The target is a DUF6884 domain-containing protein from Haladaptatus.

Target sequence: MRTLAIVNGSEEQYGGWRPAREQYASPQFRSKAKYAETCDDWRIVSEKHGLFSPDARIGLDETTLDSLTPSERSDWAREVRVKIKRLVVEEDSYDELVALLDSEYVRYLSPLWEELERSDIQVRIEQTPNEGAKETNETTC

Starting nanobody, numbered sequentially along the chain: QVQLQESGGGLVQAGGSLRLSCAASGSIAGADAMTWYRQAPGKQREWVATMFRSGRINYASSVEGRFTLSRDNAKNTVYLQMNSLKPEDTAVYYCNLLDDDVDYWGQGTQVTVSS

The two are predicted to dock like this:
Amino acid sequence: MRTLAIVNGSEEQYGGWRPAREQYASPQFRSKAKYAETCDDWRIVSEKHGLFSPDARIGLDETTLDSLTPSERSDWAREVRVKIKRLVVEEDSYDELVALLDSEYVRYLSPLWEELERSDIQVRIEQTPNEGAKETNETTC
Amino acid sequence: QVQLQESGGGLVQAGGSLRLSCAASGSIAGADAMTWYRQAPGKQREWVATMFRSGRINYASSVEGRFTLSRDNAKNTVYLQMNSLKPEDTAVYYCNLLDDDVDYWGQGTQVTVSS
Repeated sequence: MRTLAIVNGSEEQYGGWRPAREQYASPQFRSKAKYAETCDDWRIVSEKHGLFSPDARIGLDETTLDSLTPSERSDWAREVRVKIKRLVVEEDSYDELVALLDSEYVRYLSPLWEELERSDIQVRIEQTPNEGAKETNETTC
Repeated sequence: QVQLQESGGGLVQAGGSLRLSCAASGSIAGADAMTWYRQAPGKQREWVATMFRSGRINYASSVEGRFTLSRDNAKNTVYLQMNSLKPEDTAVYYCNLLDDDVDYWGQGTQVTVSS
């Protein structure tokens, strides 16, 4: 079984020009990233960059879901859903997706979850907006 | 355009129960997600629970095991059954419906849990 993990970025950031995996500084992000590193592959979701590689070099990512207009947020969500479906369904590269996302990301990416399940992709969703300490990664993927 | 109206809030002693209702002015059958949030005075709005179109339900860990989300499509209504209430559950509870990337919000209903 091959698993893709997706993780949202954080408002807390180290700064400078660095790989995205090293830019986001919140305890929640770092814990999700540690888990995601044990999966077969992973990607980061951010409002500014969409769905992208943890190895991509970025500066500060100051865009938030709250700062987007409804139209911008819809465009962003559509783009992210399309990219995930391409990676997981069309390329047939993964059997499972693990969403390590804050609740607002999970909500706005709907109906992706059901579409993936209809395509025989196993979906695990962690939706923990107020649970900074809730971690899925006491174990490996 | 969907309008949402919450009801069922009130004053209850700790350990008690309440059932909140969120009545929609139109069909909820096609909605992408239906969500309850809550906000206590001076605090940020907190996610409580979401039901997706498939019927999948996610709960915040602070309420899991105590709260149950359900819906009745024939009545276009979503329910939040709240059991074993704690003073920390005191808040205004808001219903949200997400459909085609558009959020619809109710006006909120006050829940007050006395110790």

All structures and effects on binding are computed with a model rather than measured.

The first mutant carries D32->V in CDR1. According to the prediction, it binds the target worse than the starting nanobody, which serves as the reference. Binder D32 only grazes target S110 and P111, whereas valine packs against both, and binder R53 gains a salt bridge to target E114. These added contacts do not explain the loss, and D32 is retained.

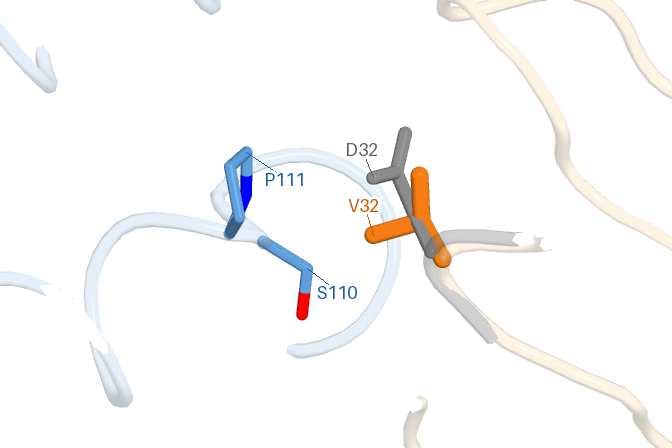
D32->V beside target S110 and P111, with the old side chain in gray, the new one in orange and target residues in blue. Here and below, any dashes link polar atoms that lie close in one sampled model; only those that persist from model to model count as bonds in the text.

G30->S in CDR1 and I57->T in CDR2 are together predicted to leave the nanobody better able to bind. Neither position holds a steady contact with the target before or after mutation, so the contacts offer no explanation, and the gain cannot be assigned to either change alone. This double mutant becomes the reference.

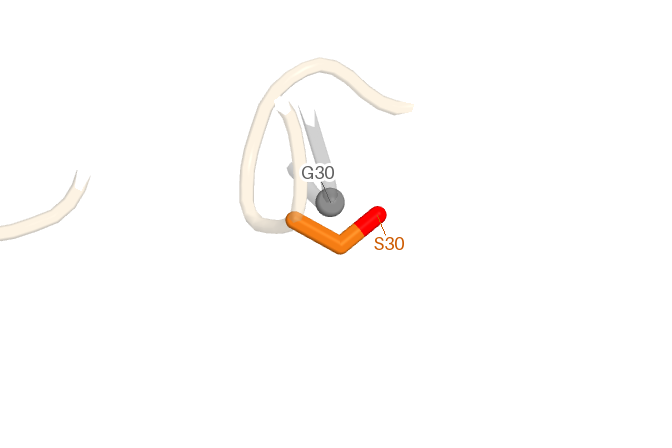
G30->S, with no target residue near enough to be drawn.

For R56->E in CDR2 combined with D103->Y in CDR3, the computed verdict is a large loss. In the reference, binder R56 forms a salt bridge with target E117 and rests against I125. Binder D103 pairs with target R73 and R107, and both hydrogen-bonds to and packs against Y108. The mutant cannot be placed reliably on the target. Plausibly, one mutation sets like charges face to face while the other deprives the target arginines of their partner. Neither is kept.

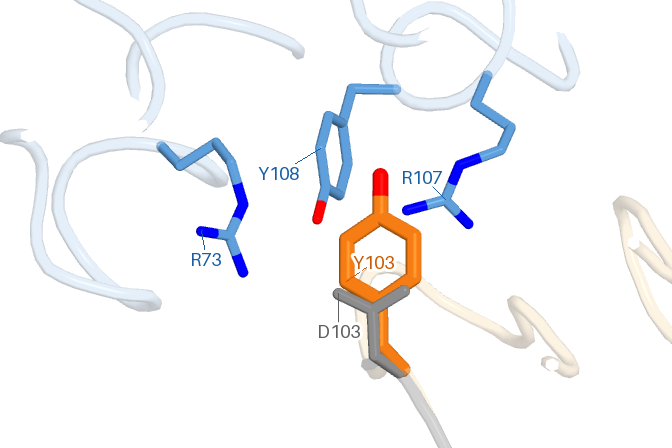
D103->Y laid onto the reference pose, with target R73, R107 and Y108.

The mutant with F52->Y in CDR2 and D103->E is predicted to bind far worse than the reference. Binder F52 normally sits against the hydrophobic target residues V106, W113 and I125, but the mutant has no well-defined binding mode. Both changes are chemically conservative. Even so, an added hydroxyl may be costly to bury in that patch, and a longer acid may misalign with target R73 and R107. Their effects cannot be separated, and both are discarded.

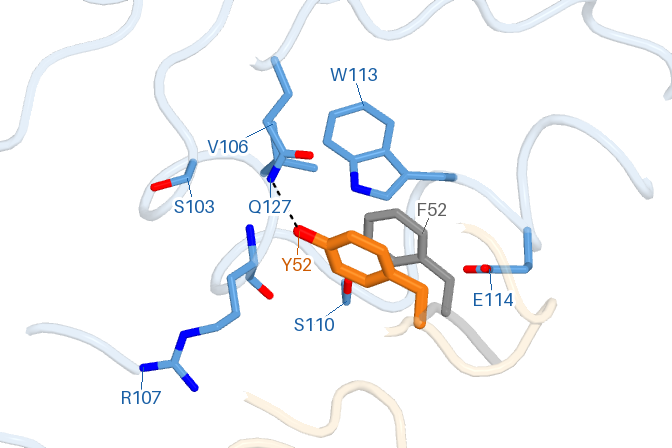
F52->Y among target residues including V106, S110 and W113.

A31->V in CDR1 is expected to leave the nanobody about as able to bind as the reference. Neither alanine nor valine makes a lasting contact with the target, so the extra hydrophobic bulk probably has nothing to engage. The reference keeps A31.

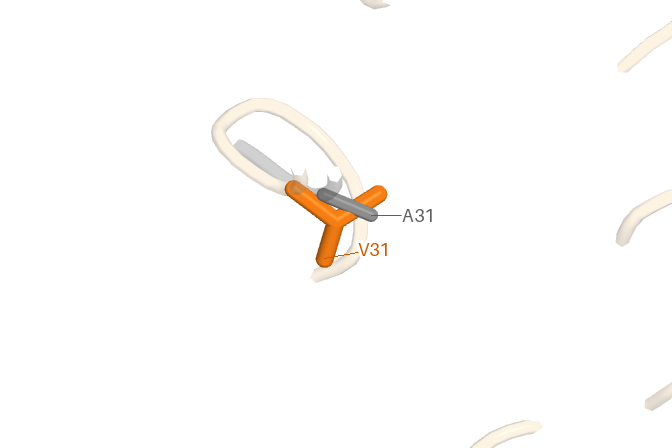
A31->V, with no target residue within drawing distance.

For R56->N alone, the predicted verdict is a large loss. The short, neutral asparagine scarcely reaches target E117, giving up arginine's salt bridge and its packing against target I125. Binder S54 also loses its hydrogen bond to target E114, and binder W47 its contact with target T128. A new salt bridge from binder R53 to target E114 evidently does not compensate. Position 56 appears to need reach and positive charge, and arginine stays.

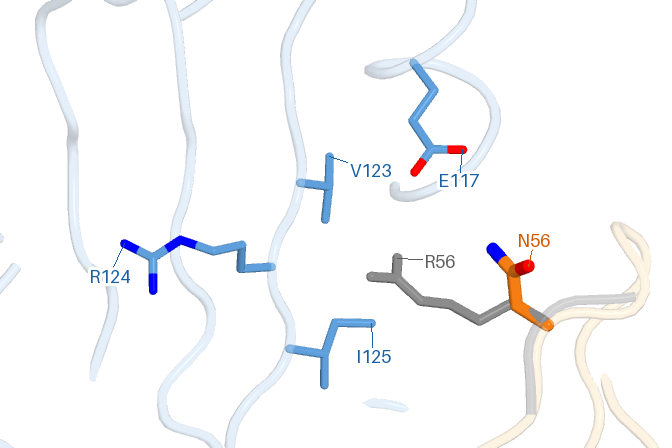
R56->N near target E117, V123, R124 and I125.

According to the prediction, the N58->I mutant in CDR2 binds far better than the reference. Binder N58 hydrogen-bonds to and lies against target Q127. Isoleucine instead packs against target V106 and I125, part of the hydrophobic surface that binder F52 also uses. Burying this surface is probably worth more than a hydrogen bond that must compete with water, even though binder W47 loses its contact with target T128. The new reference carries I58 along with S30 and T57.

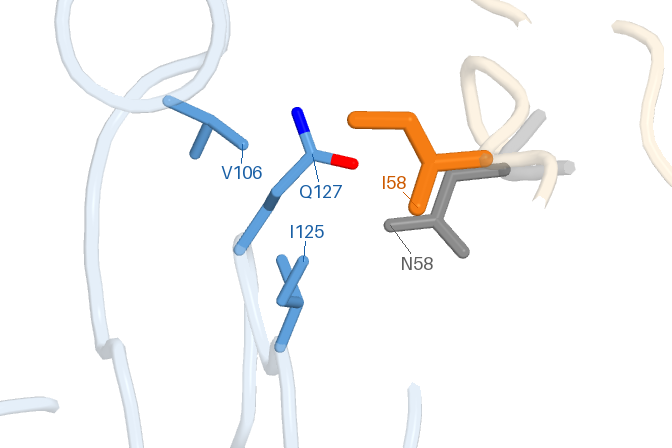
N58->I with target V106, I125 and Q127.

D103->Y, now on its own, is predicted to leave the nanobody far less able to bind. In the reference, the aspartate still bridges target R73 and R107 and hydrogen-bonds to Y108; with tyrosine, no dependable complex emerges. This mutation is therefore damaging without any change at binder position 56, presumably because a bulky, neutral ring cannot replace a carboxylate next to arginines. D103 is retained.

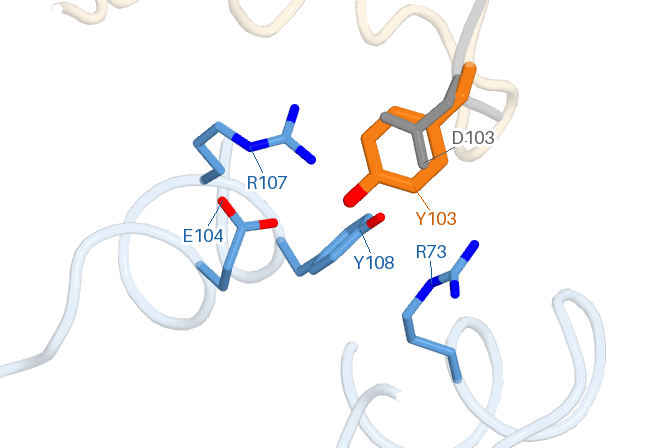
D103->Y superimposed on the reference pose, beside target R73, E104, R107 and Y108.

Pairing R56->N with D101->W in CDR3 returns a computed verdict of a large loss. Binder R56 in this reference hydrogen-bonds to the backbone of target V123, in addition to contacting E117 and I125. Binder D101 forms a salt bridge with target R81 and a hydrogen bond with S74. The mutant's placement is uncertain. Tryptophan cannot supply the lost negative charge, but R56->N was already harmful alone, so the cost of D101->W is unknown. Neither is carried forward.

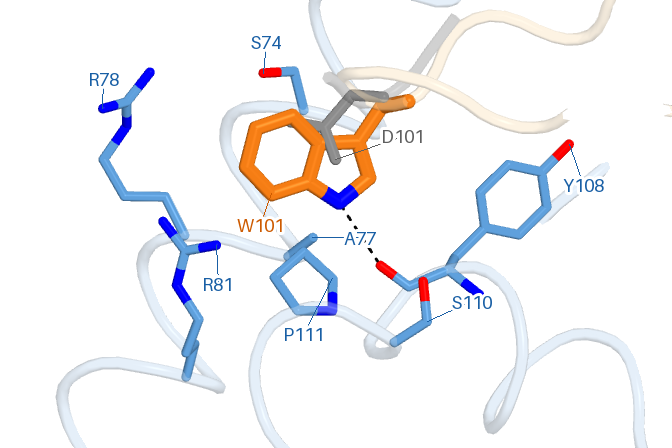
D101->W amid target residues including S74, A77, R81 and Y108.

Repeated in the reference containing I58, A31->V is predicted to make no appreciable difference to binding. As before, neither side chain touches the target consistently, which suggests that this position contributes little to the interface. Alanine remains.

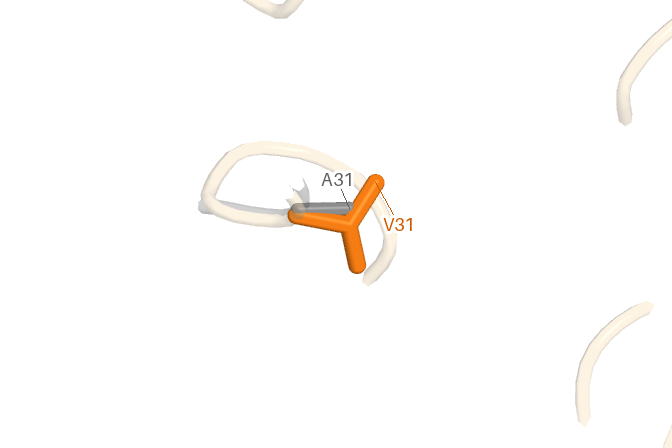
A31->V in close-up, with no target residue close enough to show.

F52->N together with I58->F is expected to leave the nanobody far less able to bind. In the reference, binder F52 lies against target V106, S110 and W113, while binder I58 covers target V106 and I125. The model finds no convincing arrangement for the mutant. Asparagine may leave the hydrophobic patch poorly covered, and phenylalanine may be too large for the space that isoleucine fills. Either could be responsible, and both are dropped.

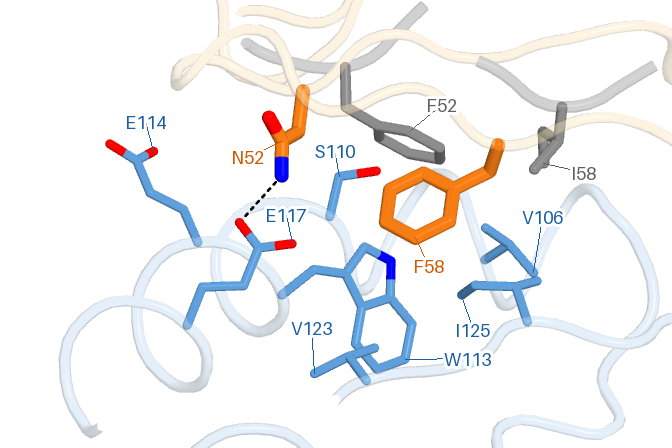
F52->N and I58->F facing target residues including V106, S110, W113 and I125.

The predicted verdict on D103->A is a large loss. Alanine removes the carboxylate that engages target R73, R107 and Y108, and the nanobody no longer has a well-defined position. Since a small replacement fails as the large tyrosine does, the missing charge and hydrogen bond are a likelier common cause than crowding. The reference is unchanged.

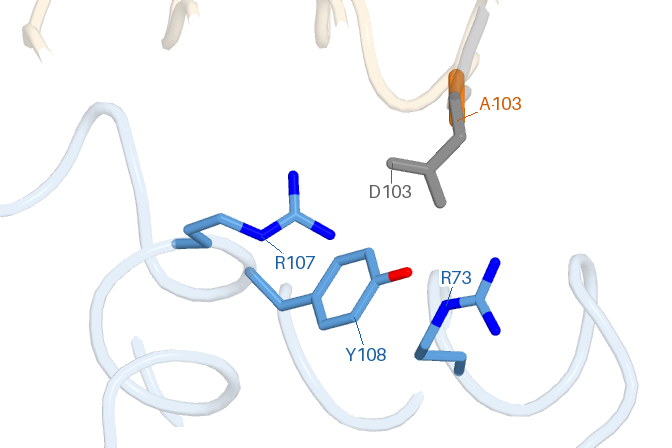
D103->A laid onto the reference pose, next to target R73, R107 and Y108.

According to the prediction, the N96->R mutant in CDR3 binds far worse than the reference. Binder N96 hydrogen-bonds to target R107. The mutant adopts a different pose, in which the new arginine hydrogen-bonds to the backbone of target R57. A long, positive side chain probably cannot be accommodated beside target R107, disfavoring the original site. N96 is kept.

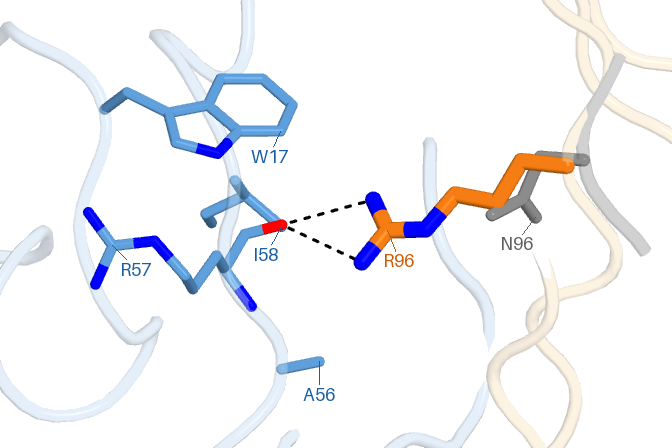
N96->R with the reference binder laid onto the mutant's pose, near target W17, A56, R57 and I58.

T57->I combined with I58->T is predicted to leave the nanobody less able to bind. Binder position 57, back to its starting residue, still has no steady target contact. Binder T58 leaves target V106 and I125 to hydrogen-bond with Q127, much as asparagine did, and the backbone hydrogen bond between binder S54 and target E114 disappears. The result fits a preference for hydrophobic packing at position 58, although the reversion at 57 may contribute. Neither mutation is adopted.

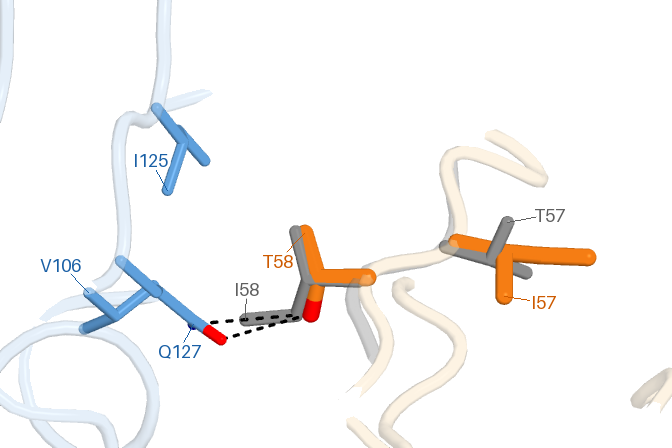
I58->T and T57->I with target V106, I125 and Q127.

When R56->N is made alone in the current reference, the computed verdict is again a large loss. Arginine links the binder to target E117, V123 and I125, and this time its replacement yields no reliable pose at all. The packing supplied by binder I58 apparently cannot stand in for these interactions, so R56 stays.

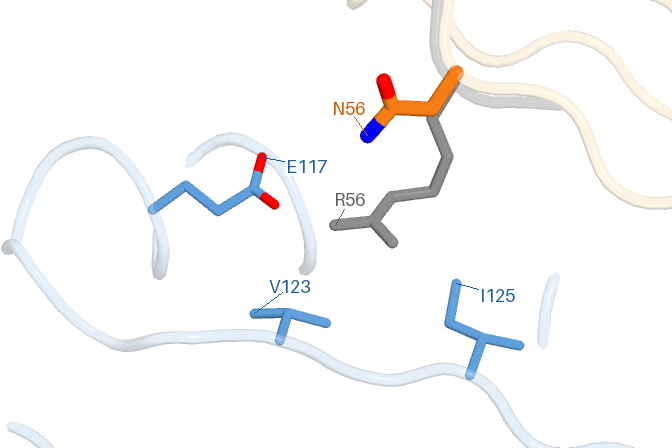
R56->N overlaid on the reference pose, with target E117, V123 and I125.

The CDR2 mutant carrying S54->G and I58->D is predicted to bind far worse than the reference. Binder S54 normally rests against target E114 and makes side-chain and backbone hydrogen bonds with it. The mutant's binding mode is unresolved. Glycine removes the hydroxyl and may loosen the loop, while aspartate would bring a charge against target V106 and I125. The share of each is unknown, and both are rejected.

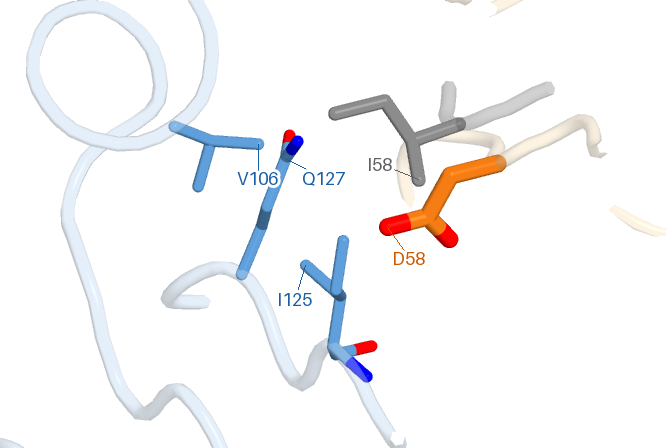
I58->D beside target V106, I125 and Q127.

T50->Y in CDR2 is expected to leave the nanobody far less able to bind. Binder T50 only brushes target R107, yet with tyrosine the model cannot settle on a complex. A light contact need not mean spare room, and the ring probably crowds the closely surrounded target arginine. T50 is retained.

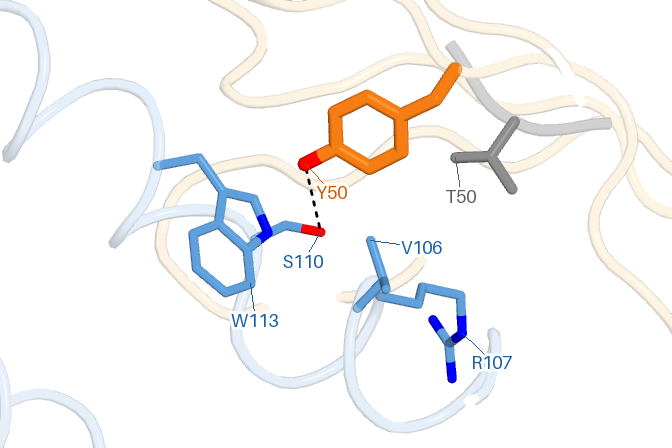
T50->Y near target V106, R107, S110 and W113.

The best design overall carries G30->S, I57->T and N58->I. It is predicted to bind far better than the starting nanobody, and its interface is modelled with confidence.

Final sequence: QVQLQESGGGLVQAGGSLRLSCAASGSIASADAMTWYRQAPGKQREWVATMFRSGRTIYASSVEGRFTLSRDNAKNTVYLQMNSLKPEDTAVYYCNLLDDDVDYWGQGTQVTVSS

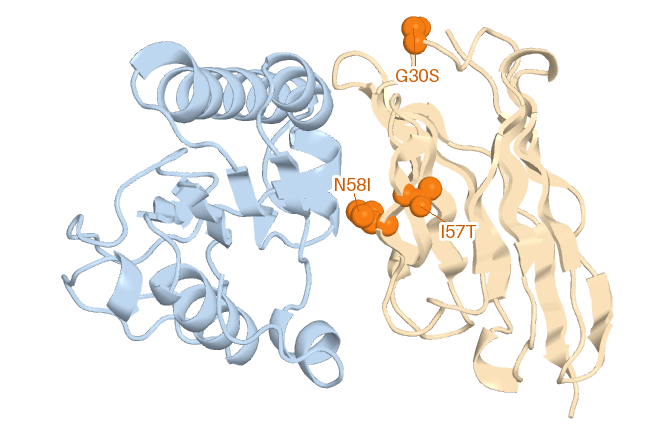
The final complex, with the target in pale blue, the binder in pale orange and the side chains from G30->S, I57->T and N58->I as orange spheres.

The predictions favor a binder that covers the target's hydrophobic patch and matches the charges around it. In CDR2, this means an aromatic F52 against target V106, S110 and W113, and a branched, nonpolar I58 against target V106 and I125, in preference to a polar residue bonding to Q127. Binder position 56 calls for a long, positive arginine to reach target E117, while binder S54 offers hydrogen bonds to target E114.

In CDR3, the predictions favor aspartate at 103 for target R73, R107 and Y108, and a compact, neutral N96 beside target R107. Binder D101 complements target R81, although neither it nor S54 is tested alone. Binder T35, Y37 and L98 also surround target R107, and binder W47 lies against target S103 and Q127; their importance is inferred from contacts only.

The changes to avoid are removal of the charge at binder position 56 or 103, arginine at 96 and a bulky ring at 50. Polar replacements at 52 and an acidic or aromatic residue at 58 also look unfavorable, though only on the evidence of double mutants. In CDR1, valine brings no predicted benefit at 31 and a predicted loss at 32, despite the contacts it adds there.